# Mutating a minibinder against ribosomal protein uL6

The target is large ribosomal subunit protein uL6 from the Parcubacteria group.

Target sequence: MGRLSAKPIHVPEGVSARLENGVFSVKGPKGELSRVLPRDVVLVVAENGREISVVASKRVKTANLLGTAYVSARNMVQGVWEGFSKILEMEGVGYRASKEGNDIVFSLGFSHPVRYTPPDNVQLAVEKNTIRVVGIDKELVGKVAADIRALRPPEPYKGKGIRYQGERIQRKQGKKAGVGAT

Starting binder sequence: MKYKVYQRYPDRNGETMLQDGGDPDTLEEVAELVADVRDALEDMRGRPVELRVTIENGVAIIEEVEQ

This is the structural model for those sequences.
């Protein structure tokens, strides 16, 4: 179908997905999410709710609405089913993090500790030099992970800072005498 | 005159559910939405499907006839 964005979204057992009054709602073992869908993009349900297909009506003039709705719906189903996570790693002598309630307090070489408070749908876990960002909303998990990384991004010479797990840091070498002063 | 379209289907537990299908302005547009639903269901099943459509007071209900 030229009006279908991709393949149908599988809805696992344990997840319920409903569209009611323009609001797409999912509930699963990890929690609940809801989102208002655009009027010109609809979901077609098959297999007793086990599959959902995103359909653009012939009146839809922008294909990116279809793709955005599809990705949002897919991520919402996956999020309430198994969740999303990002893992960050700190590199640097004396860099550490400790959890205080729901907050994380970082020591990152600044004159003061840095406190980060996650939004309600995100939990942070700390083990040694790693920080795990966990939540059911994929976009929010990504944003929180990026915000934490931005507290002290990896510097290019020694690689000190906070990075994503497996992130490759392009390092610079001081071939000129003045570069090694950093 | 405007219409409200829903797809009626049973969930995993056999409970009747409604899925919002859009708000077309004309009966011709309702027919186009019905065709879009049929096409999507046929694509997902790999076979023809038969739909029942009922319209009352501007509300159109689309449901699959079980084969």
């Amino acid at each position: 179908m030229g009006r279908l964005s991709a393949k149908p979204i599988h809805v696992p057992e344990g997840v319920s997905a409903r569209l009611e009054n323009g609001v797409f709602s999912v509930k699963g073992p990890k929690g609940e999410l809801s989102r208002v869908l655009p009027r010109d993009v609809v979901l077609v349900v098959a297999e007793n709710g086990r599959e959902i297909s995103v359909v653009a009506s012939k009146r839809v003039k922008t294909a990116n609405l279809l793709g955005t709705a599809y990705v949002s719906a897919r991520n919402m189903v996956q999020g309430v089913w198994e969740g999303f996570s990002k893992i960050l790693e700190m590199e640097g002598v004396g860099y550490r993090a400790s959890k205080e309630g729901n907050d994380i307090v970082f020591s990152l070489g600044f004159s003061h500790p840095v406190r980060y408070t996650p939004p309600d749908n995100v939990q942070l876990a700390v083990e040694k030099n790693t920080i795990r960002v966990v939540g059911i909303d994929k976009e929010l998990v990504g944003k929180v992970a990026a915000d934490i990384r931005a507290l002290r991004p990896p510097e290019p010479y020694k690689g000190k800072g906070i990075r994503y797990q497996g992130e490759r840091i392009q390092r610079k070498q001081g071939k000129k005498a003045g570069v090694g002063a950093t | 005159m405007k219409y409200k379209v829903y797809q009626r289907y049973p969930d995993r537990n056999g409970e009747t559910m409604l899925q919002d299908g859009g708000d077309p302005d004309t009966l011709e547009e309702v027919a186009e939405l019905v065709a879009d639903v049929r096409d999507a269901l046929e694509d997902m099943r790999g076979r023809p499907v038969e739909l029942r459509v009922t319209i009352e007071n501007g509300v159109a209900i689309i449901e699959e006839v079980e084969q």

All structures and binding outcomes here are computer predictions, not measurements.

## Variant 1

Problem: The binder's Leu41, in its helix, rests against target Val44 and Ala46. Will the target be bound less tightly after Leu41 to Ala?

Solution: Yes, far less tightly, by prediction, and the starting binder remains the parent sequence. No reliable binding arrangement emerges. Alanine is probably too short to cover this hydrophobic patch.

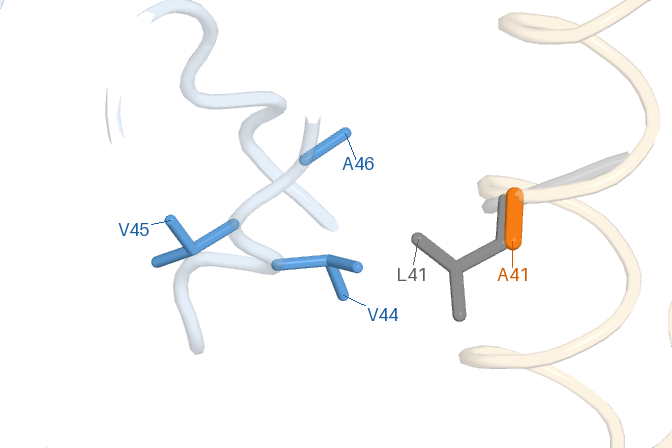
Binder Leu41 to Ala, overlaid on the parent's pose, with the old side chain gray, the new one orange and target Val44, Val45 and Ala46 blue. Here and below, any dashes link polar atoms that lie close in one sampled model; the text counts only contacts that most of the models share.

## Variant 2

Problem: Asp23, in a binder loop, has no consistent target contact. Tighter or looser binding after Asp23 to Leu?

Solution: Much looser, as modelled, so the parent sequence stays. The binder cannot be placed with confidence, and the earlier contacts do not explain why.

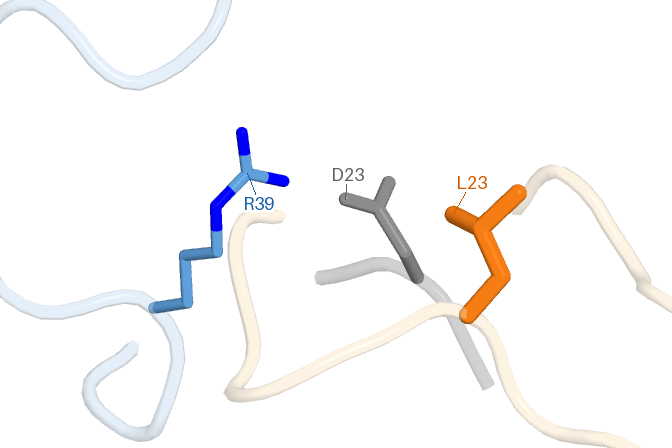
Binder Asp23 to Leu, shown with target Arg39.

## Variant 3

Problem: Neither the binder's loop residue Asp23 nor its helix residue Glu32 steadily touches the target. Would Asp23 to Tyr plus Glu32 to Asp be considered affinity-maturing?

Solution: Yes, predicted affinity matures, and both mutations enter the parent sequence. Tyr23 hydrogen-bonds to target Asn21, while Asp32 forms a salt bridge with target Lys58. Binder Arg12 also reaches target Glu13, and binder Asp43 pairs with target Arg3. The added polar links plausibly help, though this variant alone cannot divide the credit.

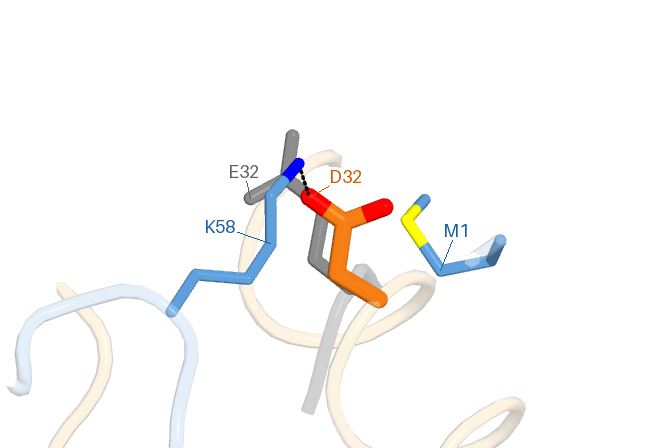
Binder Glu32 to Asp, shown with target Met1 and Lys58.

## Variant 4

Problem: Binder Tyr23 hydrogen-bonds to target Asn21, and Val37 in the binder's helix touches target Val44. Will the target be held less tightly after Tyr23 to Glu with Val37 to Leu?

Solution: Yes, the computed hold is far weaker, and neither mutation is kept. No dependable complex is found. Losing the tyrosine, crowding the helix face with leucine, or both could be responsible.

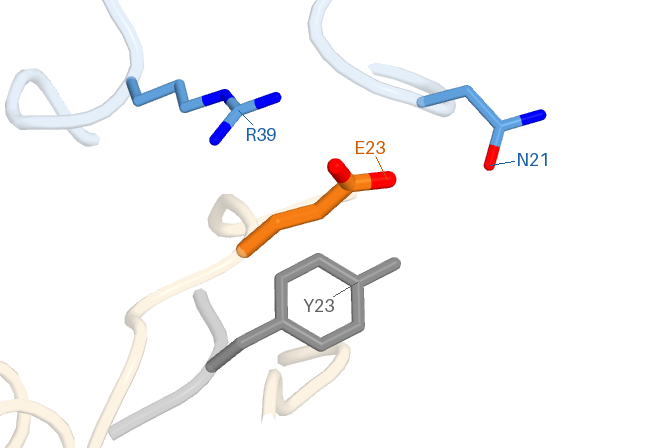
Binder Tyr23 to Glu, shown with target Asn21 and Arg39.

## Variant 5

Problem: Asp43 in the binder's helix forms a salt bridge with target Arg3. Tighter or looser binding after Asp43 to Arg?

Solution: Tighter, by prediction, and Arg43 joins the parent sequence. It gives up the salt bridge but lies against target Leu4 and Ala6 and hydrogen-bonds to the Ala6 backbone. Binder Met44 also gains contact with target Glu51. Arginine's reach seems to be worth more here than the lost charge pair.

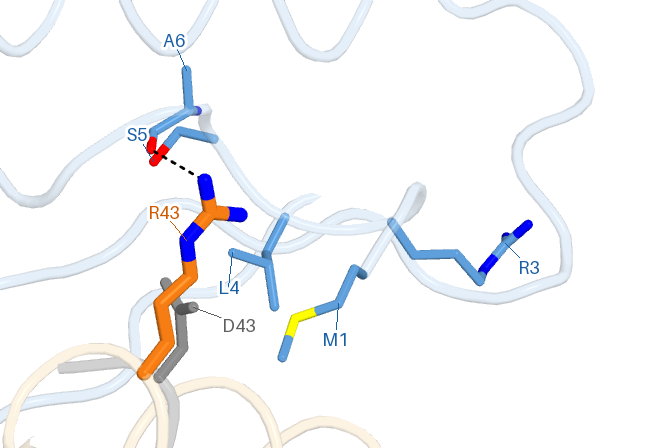
Binder Asp43 to Arg, shown with target Arg3, Leu4, Ser5 and Ala6.

## Variant 6

Problem: Glu29 in the binder's helix makes a salt bridge with target Arg59. Would Glu29 to Gly count as affinity-maturing?

Solution: No, it sharply erodes predicted affinity and is dropped. The binder's placement becomes uncertain. Glycine removes the charge and tends to destabilize helices, and either effect could matter.

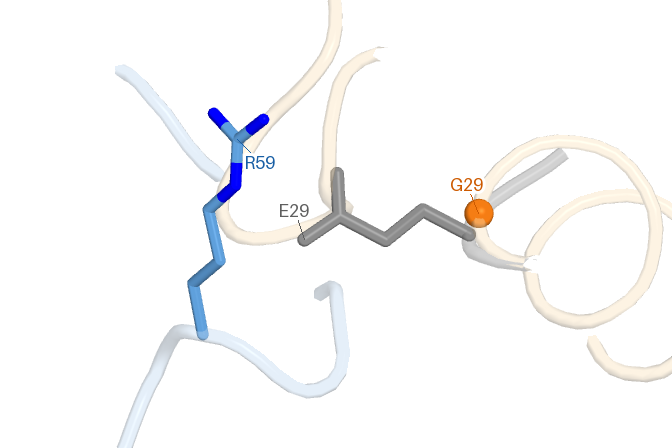
Binder Glu29 to Gly, overlaid on the parent's pose, with target Arg59.

## Variant 7

Problem: Asp36 in the binder's helix sits against target Val55. Will the target be bound less tightly after Asp36 to Ile?

Solution: No, more tightly in the model, so Ile36 is carried forward. It touches target Val55 and Ser57, and binder Met44 picks up target Ile52. A nonpolar side chain likely suits the valine better than a carboxylate does. The gain comes even though binder Asp32 loses its packing against target Lys58 and binder Arg43 its hydrogen bond to target Ala6.

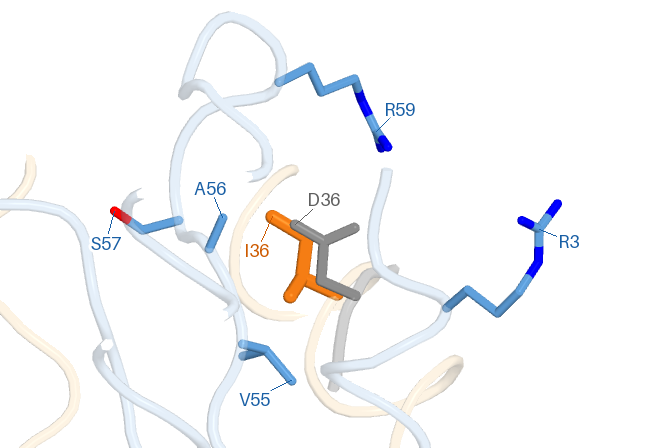
Binder Asp36 to Ile, shown with target Val55, Ala56 and Ser57.

## Variant 8

Problem: The binder's loop residue Tyr23 hydrogen-bonds to target Asn21. Tighter or looser binding after Tyr23 to Asp, the starting residue?

Solution: Far looser, as computed, so Tyr23 stays. Aspartate finds no lasting partner, and binder Met44 loses target Ile52. This isolates the tyrosine's value, which probably lies in carrying a hydrogen-bonding group far enough to meet the target.

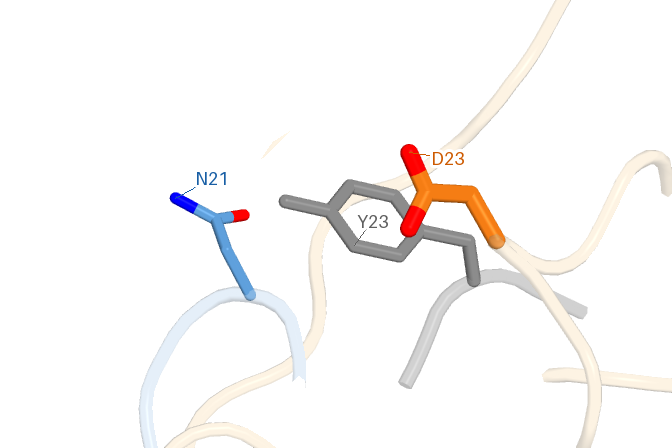
Binder Tyr23 to Asp, shown with target Asn21.

## Variant 9

Problem: Gln7, in the binder's first strand, touches target Val45 and hydrogen-bonds to its backbone. Met44, in the binder's helix, nestles among target Pro8, Ala46, Glu51, Ile52 and Ser53. Would Gln7 to Met with Met44 to Tyr mature affinity?

Solution: No, expected affinity falls steeply, and both are discarded. The model settles on no convincing complex. Methionine cannot replace glutamine's hydrogen bond, and a rigid ring may not fit where flexible Met44 does, but the effects cannot be separated.

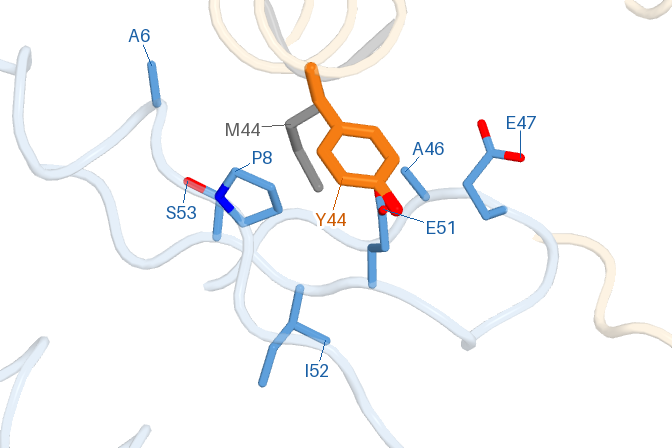
Binder Met44 to Tyr, overlaid on the parent's pose, with target Pro8, Ala46, Glu51, Ile52 and Ser53.

## Variant 10

Problem: Asp20, in the binder's second strand, touches target Glu20 and hydrogen-bonds to the backbone of target Asn21. Will binding be less tight after Asp20 to Tyr?

Solution: Yes, it is predicted to be much less tight, and Asp20 stays. Tyrosine trades those contacts for target Val42. Binder Asp32 regains packing against target Lys58, but binder Arg12 loses its bond to target Pro12, and binder Met44 loses target Ile52. The ring may shift the binder as well as forfeiting the backbone bond.

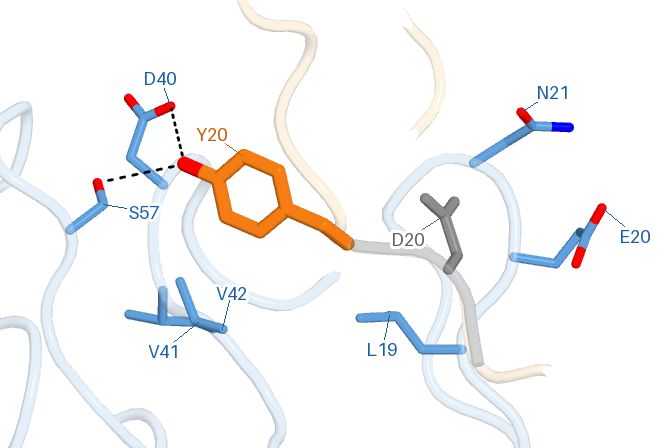
Binder Asp20 to Tyr, shown with target Glu20, Asn21 and Val42.

## Variant 11

Problem: Binder Gln7 lies against target Val45 and bonds to its backbone. Tighter or looser binding after Gln7 to Tyr?

Solution: Much looser in the prediction, so Gln7 is retained. Tyrosine keeps both the packing and the hydrogen bond, so the contacts do not account for the loss.

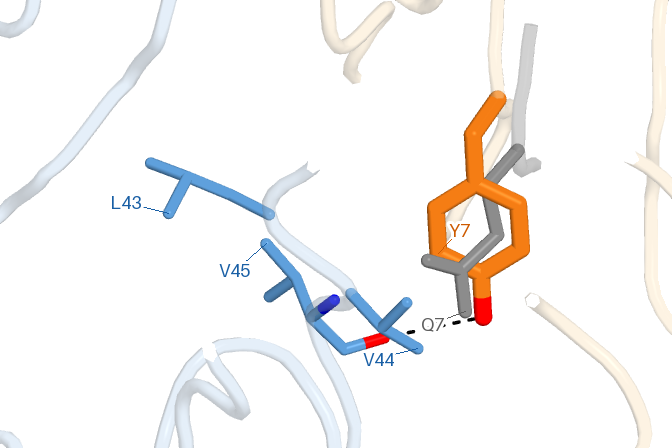
Binder Gln7 to Tyr, shown with target Leu43, Val44 and Val45.

## Variant 12

Problem: Binder Asp20 meets target Glu20 and the backbone of target Asn21. Would Asp20 to Glu be an affinity-maturing mutation?

Solution: No, computed affinity stays about flat, and the parent sequence stands. Glutamate preserves both contacts, although its charge comes near the like charge of target Glu20. Keeping the backbone hydrogen bond may be why it is tolerated where tyrosine is not.

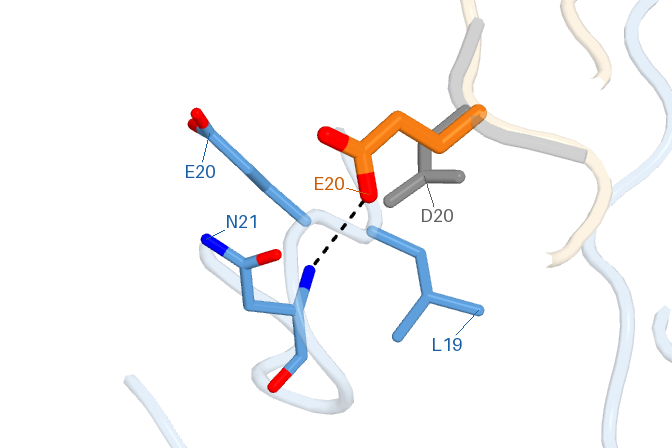
Binder Asp20 to Glu, shown with target Leu19, Glu20 and Asn21.

## Variant 13

Problem: Ile36 in the binder's helix contacts target Val55 and Ser57. Will the target be bound less tightly after Ile36 to Trp?

Solution: No, about equally tightly, as modelled, and Ile36 remains. Tryptophan leaves Val55 and spreads over target Leu4, Ala56, Ser57, Lys58 and Arg59, while binder Arg43 bonds to the backbone of target Ser5. The broader footprint may merely offset the lost valine contact.

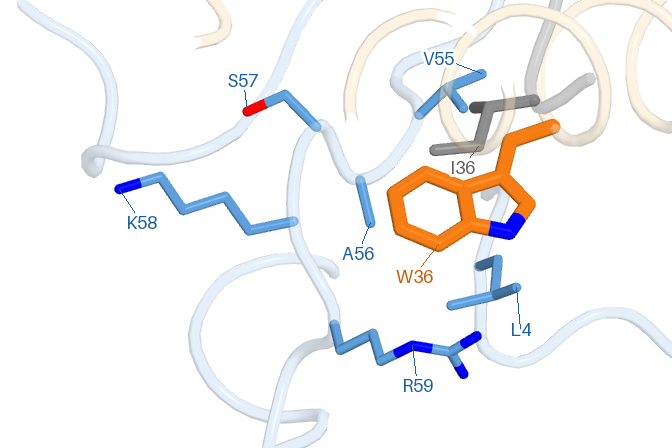
Binder Ile36 to Trp, shown with target Leu4 and Val55 through Arg59.

## Variant 14

Problem: Val37 in the binder's helix leans on target Val44. Tighter or looser binding after Val37 to Ile?

Solution: Neither, really, by prediction, so Val37 is kept. Isoleucine touches the same residue, and its extra carbon apparently adds little to an existing hydrophobic match.

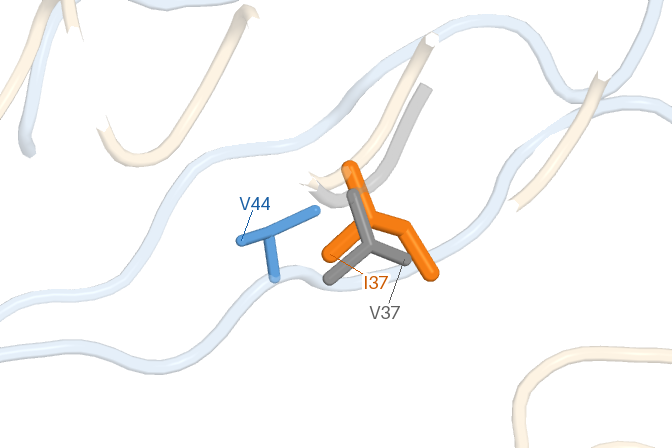
Binder Val37 to Ile, shown with target Val44.

## Variant 15

Problem: Asp11, in the binder's first strand, only grazes target Asn48. Would Asp11 to Ser mature affinity?

Solution: No, predicted affinity is essentially level, and the parent sequence is unchanged. Serine is just as peripheral, which probably explains the tolerance. Added packing of binder Tyr9 against target Asn48 and binder Gln19 against target Leu19 brings no clear benefit.

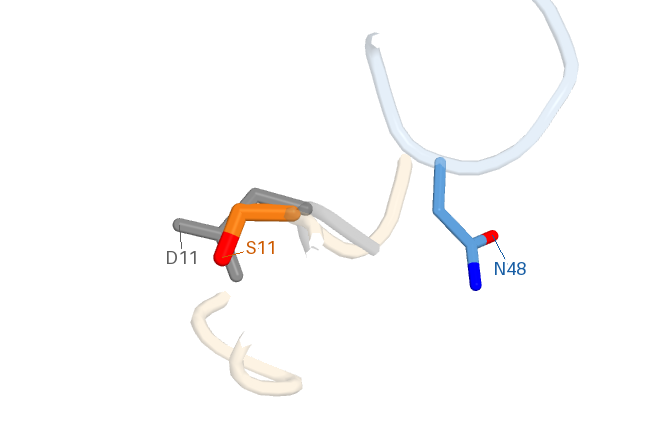
Binder Asp11 to Ser, shown with target Asn48.

## Variant 16

Problem: Binder Gln7 touches and hydrogen-bonds to target Val45, and Leu33 in the binder's helix meets target Ser57. Will the target be held less tightly after Gln7 to Ile with Leu33 to Ala?

Solution: Yes, far less tightly in the model, and neither is adopted. No trustworthy placement results. Isoleucine's side chain cannot hydrogen-bond and alanine offers less packing surface, so either could contribute.

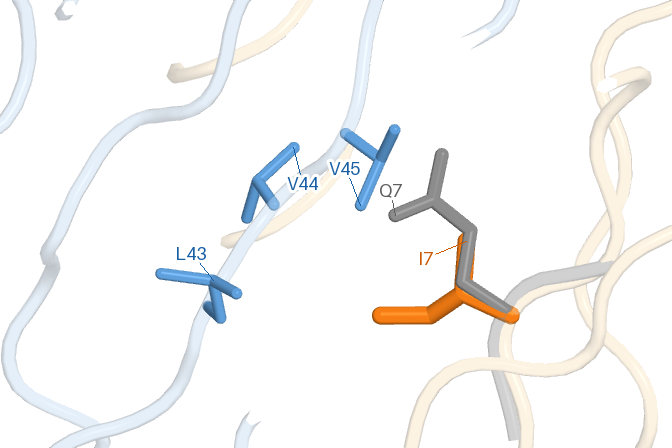
Binder Gln7 to Ile, overlaid on the parent's pose, with target Leu43, Val44 and Val45.

## What this target wants from a binder

The best design is variant 7, carrying Asp23 to Tyr, Glu32 to Asp, Asp36 to Ile and Asp43 to Arg. Its interface is confidently modelled, and its predicted binding is far better than the starting binder's.

Final binder sequence: MKYKVYQRYPDRNGETMLQDGGYPDTLEEVADLVAIVRDALERMRGRPVELRVTIENGVAIIEEVEQ

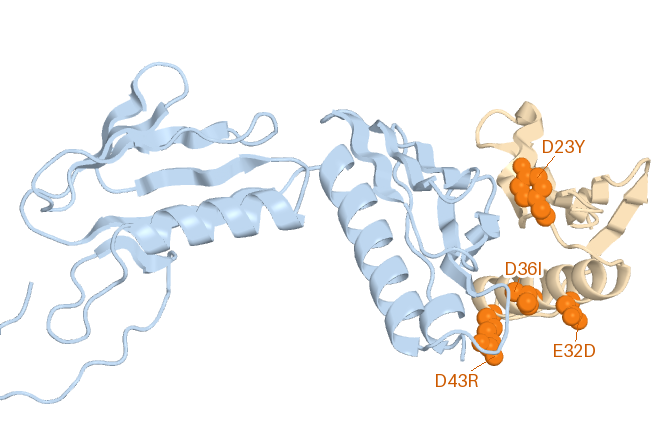
The final complex, with the target pale blue, the binder pale orange and side chains that differ from the start as orange spheres.

The predictions favor a binder helix with a nonpolar face against the target's strands. Binder Val37, Ala40 and Leu41 cover target Val44, with Leu41 also reaching target Ala46, and binder Met44 lies among target Pro8, Ile52 and their neighbors. Binder position 36 does better with a hydrophobic residue than with aspartate, and position 43 with a long arginine. At the edges, they favor complementary charges, as in binder Glu29 with target Arg59 and binder Arg45 with target Glu47.

Outside the helix, the predictions favor side chains that can hydrogen-bond: binder Gln7 to the backbone of target Val45, and an acidic residue at binder position 20 and Tyr23 to target Asn21. Binder Arg12 and Gln19 add bonds to the target's backbone, though neither is varied here.

The mutations to avoid, by these predictions, are shrinking binder Leu41 to alanine, putting glycine at position 29, placing tyrosine at 7 or 20, and giving up Tyr23. Glu20, Trp36, Ile37 and Ser11 in the binder are tolerated without a clear gain, so extra contacts alone are no assurance of tighter predicted binding.